Interviewer: How does a nanobody grip a site where greasy side chains alternate with charged ones? The target is a bacterial DUF4258 domain-containing protein.

Target sequence: MNDIVAIVKKIKNRQYEFSKHAVDQTISRDISVSEVEQAISDNAVIIEDYPNDKYGPSCLILGYTQNGRPLHIQCSYPSRWLIKIITLYQPNPELWLENRVRKSK

Starting nanobody: QVQLQESGGGLVQAGGSLRLSCVASGRSISNHNMVWFRQAPGKERKFVAAINSRGTDYAESVKGRFTISRDNAKNTVHLQMNSLKPEDTAVYYCHSSNPPRGEYYWGKGTQVTVSS

A model of the two together, with the target as the first chain:
């Protein structure tokens, strides 16, 4: 099964939760829950994988809101009953090429 | 530690096909995030296609025409390009990353020129 398809399905079914850190980031970065749901949709892709992350197994999703705003959303694998949104932000174009690959230092 | 060598570029008529290869040496790229970018003269590098352990993805402008694939036995990633258009003319670059190791590599590029 394709993990992104399973993640999108769980987001549509409201089977997710925000970490405390991710809640703080939605406020400080002005990212609404609606924008998260828009970004994790049919066009979303997993761009990085973190199987041994310190916050548990997770991946980085690239998605776009309806207005074209790019978001990076780190979330748990869909094997969890609830997808955990771990961190989120709008990628900085000085650090990311095309929102997809990290620029060299 | 990893060196990337692109090949398979050249001159082709519109509607034609090319198959690009990106051969890695030094370390296995089977667990890497592999991405093709392209750069037209005077422009920034643009995303074309990606393959990783979680699937593939394509720029909207190439969906249905290009296919990215991986041959782990040869430590190689391919980009099959069909129905080529003049706007596909660019230098095509292979990029490899392994975020857990903090490693990122670019190839030197291969020129693709599509004549009308």
């Amino acid at each position: 099964m394709n993990d992104i398809v399973a993640i999108v399905k769980k987001i549509k079914n409201r089977q997710y939760e925000f970490s405390k850190h991710a809640v703080d980031q939605t406020i400080s970065r002005d990212i609404s829950v609606s924008e998260v749901e828009q970004a994790i949709s049919d066009n979303a892709v997993i761009i990085e994988d973190y199987p041994n992350d310190k916050y548990g197994p997770s991946c980085l999703i690239l998605g776009y809101t309806q207005n074209g705003r790019p978001l990076h959303i780190q979330c748990s694998y869909p094997s969890r009953w609830l997808i955990k949104i771990i961190t989120l932000y709008q990628p900085n174009p000085e650090l990311w090429l095309e929102n997809r690959v990290r620029k060299s230092k | 530690q990893v060196q990337l060598q692109e090949s398979g570029g050249g001159l082709v008529q519109a509607g034609g096909s090319l198959r690009l290869s990106c051969v890695a040496s030094g370390r296995s790229i089977s667990n890497h995030n592999m991405v093709w970018f392209r750069q037209a003269p005077g422009k920034e590098r643009k995303f074309v296609a990606a393959i990783n352990s979680r699937g593939t993805d394509y720029a909207e402008s190439v969906k249905g025409r290009f296919t990215i694939s991986r041959d782990n036995a040869k430590n190689t990633v391919h980009l099959q390009m069909n129905s080529l258009k003049p706007e596909d003319t660019a230098v095509y670059y292979c990029h490899s990353s392994n975020p857990p190791r903090g490693e990122y590599y670019w190839g030197k590029g291969t020129q693709v020129t599509v004549s009308s």

Designer: It has to cover nonpolar surface without stranding charges. One target strand runs from Val45, Ile46 and Ile47 into acidic Glu48 and Asp49, while a loop mixes Leu97 and Val101 with Glu98, Arg100 and Arg102. Numbering is sequential along each chain, not by an antibody scheme. All structures and binding changes here are computed, and no measurement confirms them. Each step mutates the parent, the best nanobody so far.

Interviewer: The first step combines V35Y, S53H, D57F and P99H. Val35 rests on target Val101, Ser53 grazes Asp49, Asp57 meets Val45 and pairs with Arg100, and Pro99 lies against Glu48 and Tyr50. Does this help or hurt?

Designer: It hurts badly, by prediction. No reliable pose emerges, so no single mutation can be blamed, though four larger rings may crowd the interface.

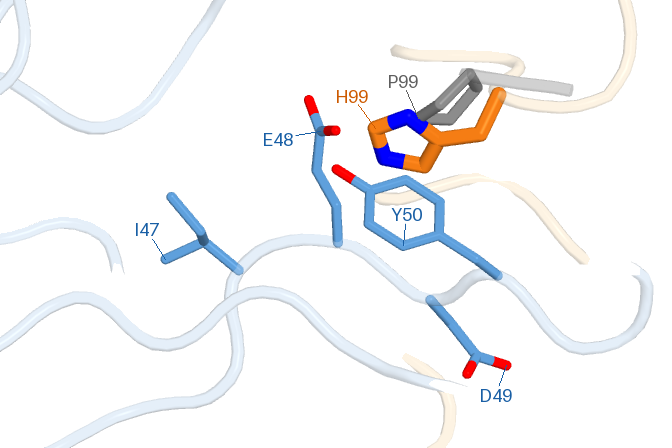
P99H overlaid on the parent's pose near target Ile47 to Tyr50, with the old side chain gray, the new orange and target residues blue. Only one of the repeated predictions is pictured each time, with dashes for its possible hydrogen bonds; the description keeps to bonds found in a majority of the models.

Interviewer: Take P99A alone, in CDR3 against target Glu48 and Tyr50. Is that enhancing, neutral or detrimental?

Designer: Enhancing, in the model, and it becomes the parent. Alanine keeps both contacts, while binder Tyr104 shifts from target Arg102 to Ser104. Removing proline's ring may let the loop settle more comfortably.

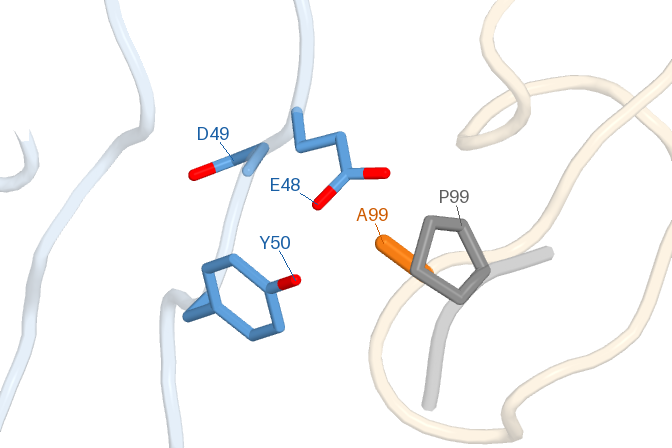
P99A beside target Glu48, Asp49 and Tyr50.

Interviewer: Next come N33S, D57P, A99S and Y104F. Asn33 skims target Ile47, Asp57 holds Val45 and Arg100, Ala99 meets Glu48 and Tyr50, and Tyr104 hydrogen-bonds to Ser104's backbone. Would these compromise the hold?

Designer: Yes, severely, the prediction says. Ser99 hydrogen-bonds to target Glu48 and Phe104 spreads along Arg102 to Lys105, but Pro57 loses its contacts. The missing salt bridge is a suspect, though nothing isolates it.

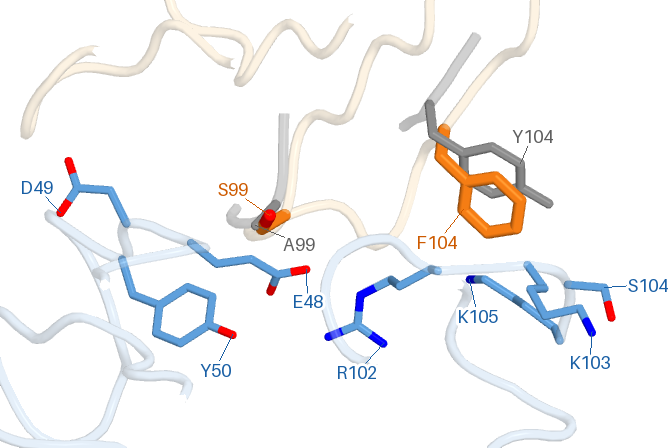
Y104F and A99S with target Glu48 to Tyr50 and Arg102 to Lys105.

Interviewer: Does S53A help or hurt? This CDR2 serine just brushes target Asp49.

Designer: Neither, as modelled, so the parent stays. Alanine makes no lasting contact, suggesting that the hydroxyl contributes little.

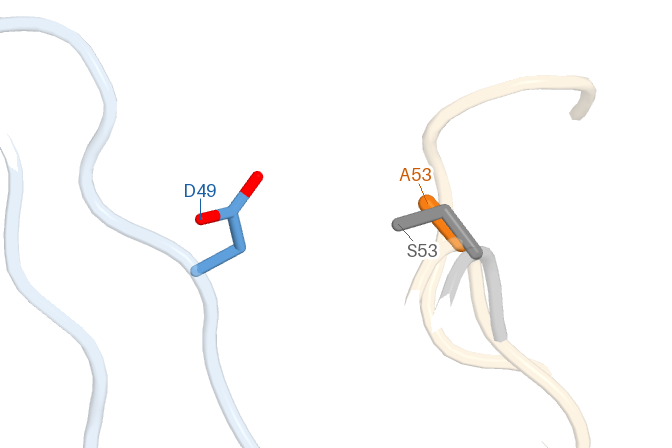
S53A near target Asp49.

Interviewer: How would you classify R54Y? Arg54, in CDR2, forms salt bridges with target Asp3 and Asp49, lies against Ile46 and Tyr77, and hydrogen-bonds to Tyr77.

Designer: As enhancing the predicted affinity, and it is carried forward. Tyrosine covers target Asp3, Ile46 and Asp49, hydrogen-bonds to Asp49, and bonds through its backbone to Asn2. A ring with a polar tip apparently suits this mixed patch better than a flexible charge.

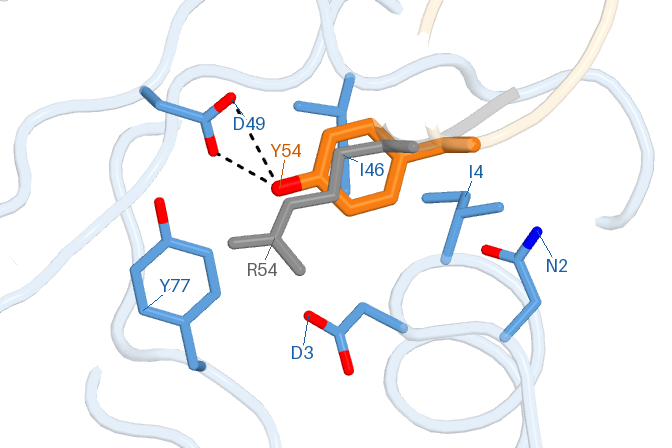
R54Y among target Asn2, Asp3, Ile4, Ile46, Asp49 and Tyr77.

Interviewer: Ser53 now grazes target Asn2. Would S53T loosen the grip?

Designer: Unlikely; the computed hold stays about the same, and the parent stands. Threonine grazes Asn2 too, so its extra methyl seems to add little.

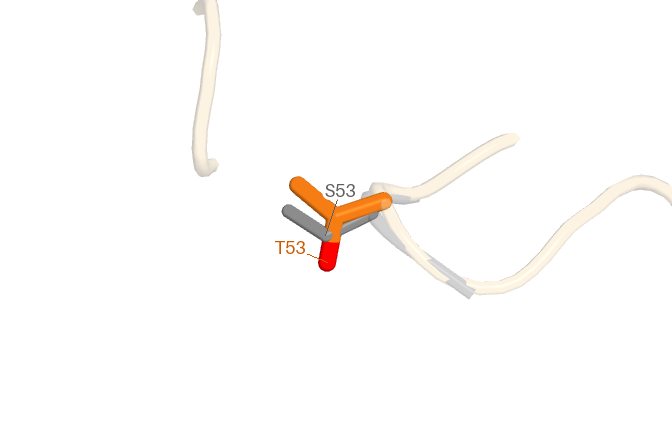
S53T, with no target residue close enough to draw.

Interviewer: In CDR1, Asn33 has only a glancing contact with target Ile47. Does N33E help or hurt?

Designer: It is predicted to hurt greatly, leaving no trustworthy pose. Another negative charge may be unwelcome near the strand carrying target Glu48 and Asp49.

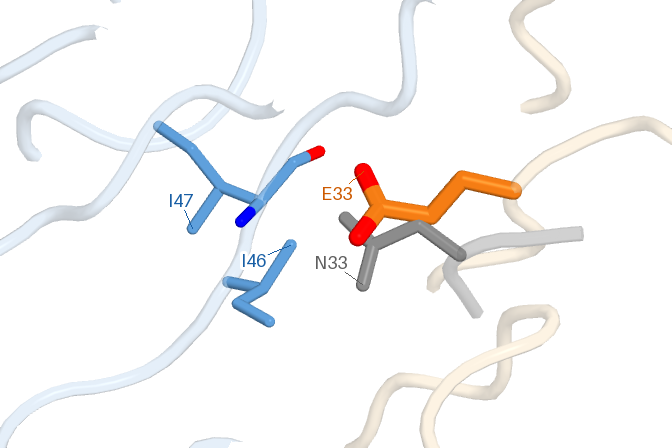
N33E beside target Ile46 and Ile47.

Interviewer: What is the effect of Y54N, given the tyrosine's contacts with target Asn2, Asp3, Ile46 and Asp49?

Designer: Detrimental, in the calculation. Asparagine keeps the backbone bond to Asn2 and touches Ile46, but loses both aspartates. It is probably too short to span the patch.

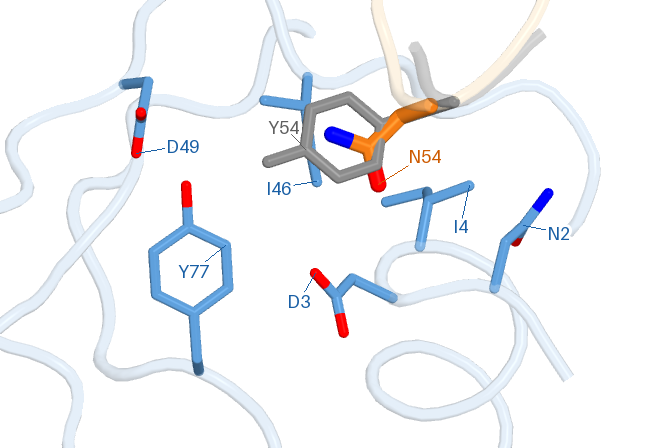
Y54N among target Asn2, Asp3, Ile46, Asp49 and Tyr77.

Interviewer: Tyr104, in CDR3, now hardly reaches target Arg102. Would Y104K weaken the hold?

Designer: Yes, the predicted loss is large. Lysine lies against Arg102, and binder Tyr54 gains contact with target Tyr77. Those contacts don't explain the drop.

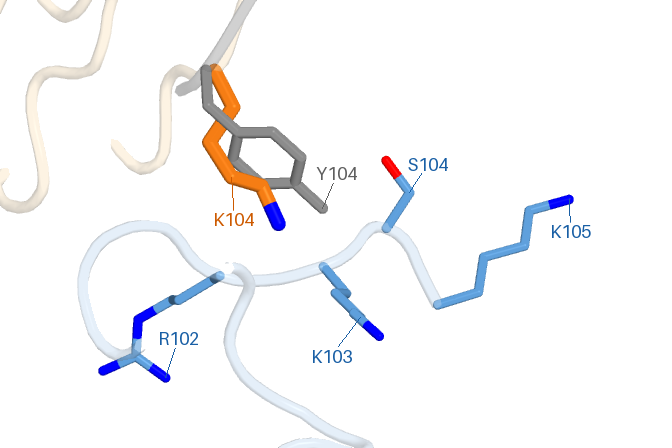
Y104K near target Arg102 to Lys105.

Interviewer: Now N33R, S53R, D57E and G102K. Asn33 and Ser53 skim target Ile47 and Asn2, Asp57 holds Val45 and Arg100, and Gly102 has no regular partner. Help or hurt?

Designer: They help, by prediction, and all four enter the parent. Arg33 lies on target Ile47 and hydrogen-bonds to Arg100's backbone, despite their like charges. Arg53 pairs with Asp49, Glu57 keeps the aspartate's contacts, and Lys102 finds no partner. Longer reach may be the advantage, but the credit belongs to the group.

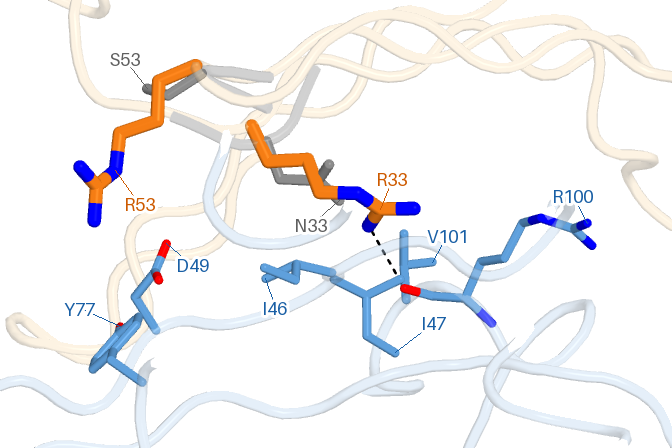
N33R and S53R with target Ile46, Ile47, Asp49, Tyr77, Arg100 and Val101.

Interviewer: Binder Pro100, in CDR3, rests on target Pro51. How does P100G rate?

Designer: Neutral, as computed, so proline stays. Glycine trades that packing for a backbone-to-backbone hydrogen bond with target Asp49, perhaps an even exchange.

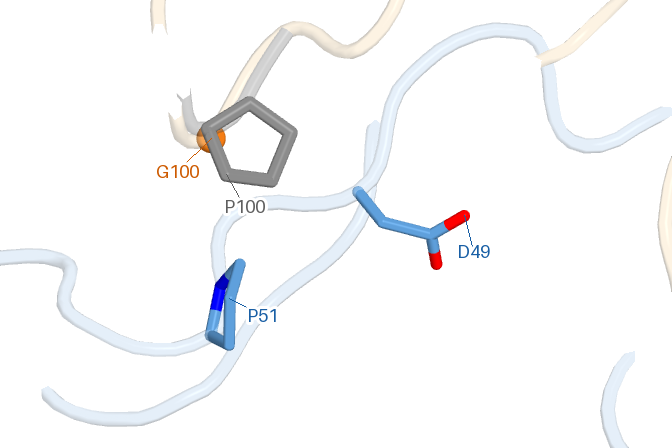
P100G near target Asp49 and Pro51.

Interviewer: Tyr54 still spans target Asn2, Asp3, Ile46 and Asp49. Would Y54V compromise binding?

Designer: Yes, the modelled hold weakens. Valine touches only Asn2, and both hydrogen bonds vanish. As with asparagine, a short side chain seems to leave the patch uncovered.

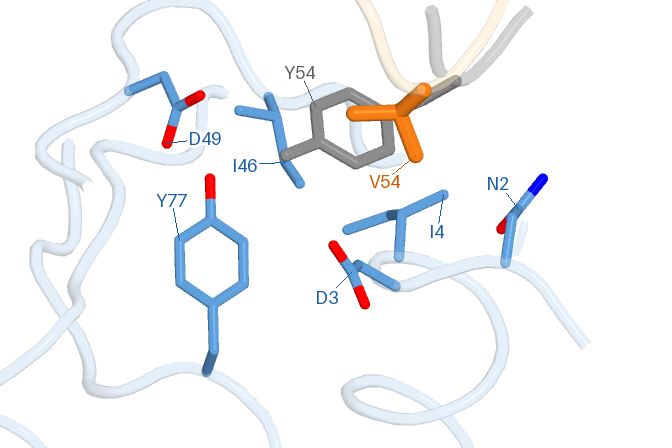
Y54V among target Asn2, Asp3, Ile46, Asp49 and Tyr77.

Interviewer: Consider V35Y, N52H, R53Y and A99N. Val35 grazes target Val101, Asn52 hydrogen-bonds to Ile46's backbone, Arg53 pairs with Asp49, and Ala99 meets Glu48 and Tyr50. Do they help?

Designer: They are expected to hurt. Tyr35 reaches target Arg100 and Val101, Tyr53 bonds to Asp3, and Asn99 bonds to Asp49's backbone but leaves Tyr50. His52 loses the bond to Ile46, and binder Arg33 turns from target Arg100 toward Ile46 and Asp49. The new contacts may not repay those lost, but the causes are entangled.

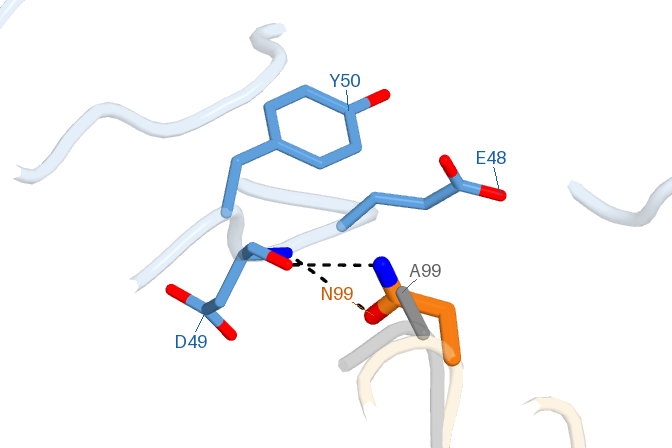
A99N beside target Glu48, Asp49 and Tyr50.

Interviewer: How would you class R53G, Y54F, A99R and P100L together? The old residues hold, respectively, target Asp49, the patch around Asp3 and Ile46, Glu48 with Tyr50, and Pro51.

Designer: Strongly detrimental, in the prediction. Gly53 loses contact, Phe54 packs without hydrogen bonds, and Leu100 scarcely reaches target Pro51. Arg99 pairs with target Glu48 but sits near positive Arg102. Lost polar bonds and repulsion could both contribute.

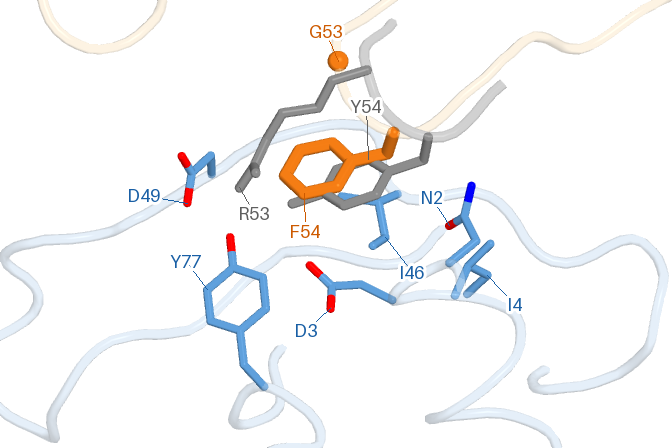
Y54F and R53G among target Asn2, Asp3, Ile46, Asp49 and Tyr77.

Interviewer: Thr56, in CDR2, has no consistent target contact. Would T56I cost anything?

Designer: Unlikely; predicted binding hardly moves, and the parent remains. Isoleucine finds no partner either.

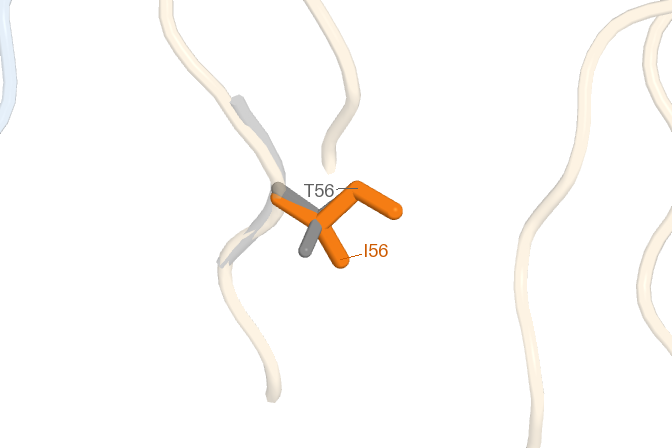
T56I, with no target residue within drawing range.

Interviewer: In this parent, Tyr104 lies against target Arg102. Does Y104R help or hurt?

Designer: Neither, by calculation, so it isn't kept. Arginine retains the contact despite the like charge. Repulsion alone is therefore a doubtful explanation for lysine's result, although that involved an earlier parent.

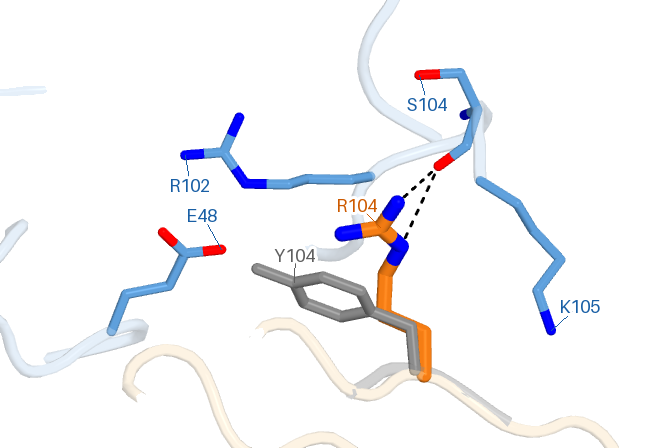
Y104R near target Glu48, Arg102, Ser104 and Lys105.

Interviewer: R53I replaces the arginine paired with target Asp49. Enhancing, neutral or detrimental?

Designer: Neutral, in the model, and arginine stays. Isoleucine only brushes target Asn2, so that salt bridge appears dispensable, perhaps because water competes for both charges.

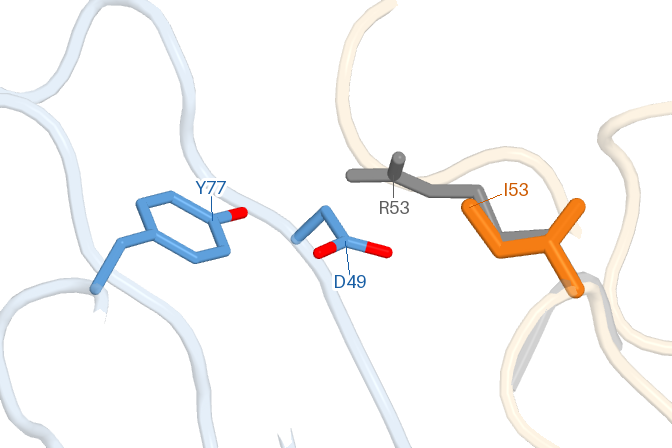
R53I near target Asp49 and Tyr77.

Interviewer: Would Y104S, removing the ring that lies on target Arg102, compromise the hold?

Designer: Unlikely; the expected hold is about unchanged, and the parent stands. Serine keeps no stable contact, suggesting the ring adds little here.

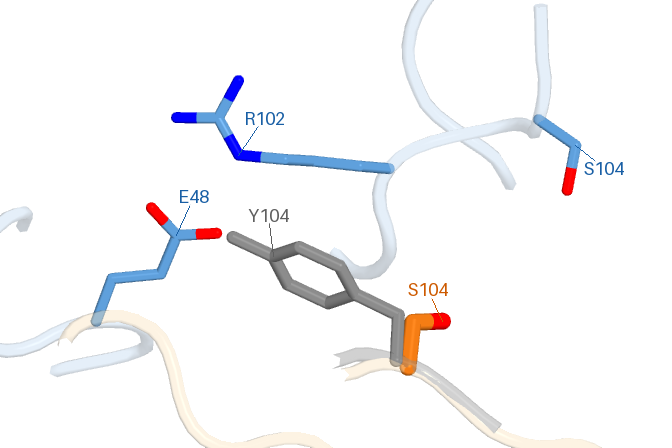
Y104S near target Glu48, Arg102 and Ser104.

Interviewer: And does Y104F, at that same contact with target Arg102, help or hurt?

Designer: Neither, as predicted, so tyrosine stays. Phenylalanine moves onto target Ser104 and Lys105, apparently an equivalent resting place.

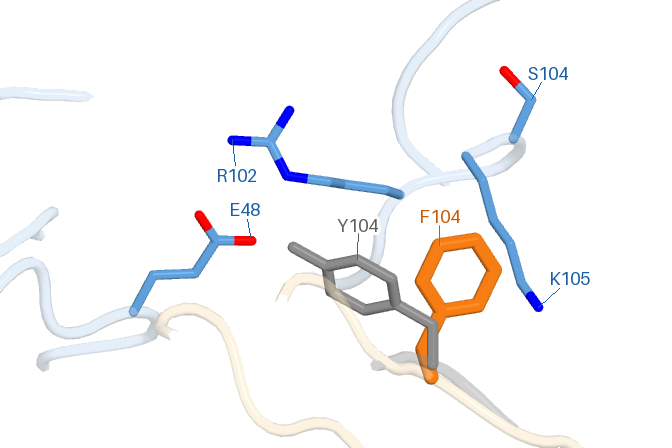
Y104F near target Glu48, Arg102, Ser104 and Lys105.

Interviewer: Which design comes out best overall?

Designer: The one carrying N33R, S53R, R54Y, D57E, P99A and G102K. Its predicted binding is far better than the start's, with a confidently modelled interface.

Final nanobody: QVQLQESGGGLVQAGGSLRLSCVASGRSISNHRMVWFRQAPGKERKFVAAINRYGTEYAESVKGRFTISRDNAKNTVHLQMNSLKPEDTAVYYCHSSNAPRKEYYWGKGTQVTVSS

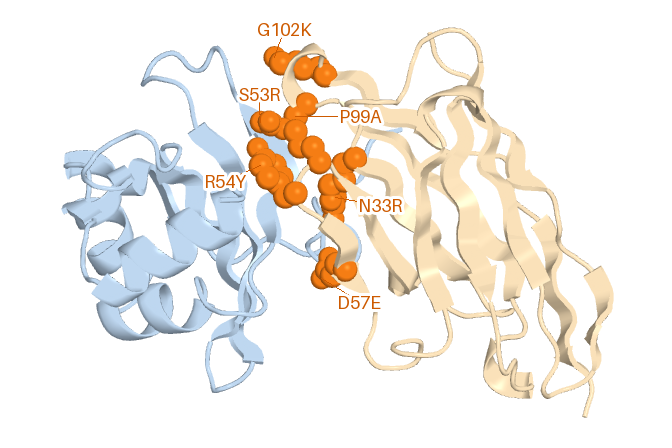
The final complex, with the target pale blue, the binder pale orange and side chains that differ from the start as orange spheres.

Interviewer: So what does this target want from a binder?

Designer: The predictions favor tyrosine at binder position 54, covering target Ile46 and hydrogen-bonding to Asp49, and a small alanine at 99 against Glu48 and Tyr50. Those two have support from single mutations. The favored design also has Arg33 over target Ile47, Asn52 bonding to Ile46's backbone, and an acid at 57 facing Arg100, though their separate contributions are uncertain. Binder Phe37, Phe47, His95 and Trp106, never mutated, cover the target loop from Leu97 to Val101.

Binder positions 53, 56, 100 and 104 look more tolerant. The predictions argue against short side chains at 54, glutamate at 33 and, in the one parent where it appears, lysine at 104. They also suggest caution with combinations that remove the acid at 57 or add several bulky residues at once.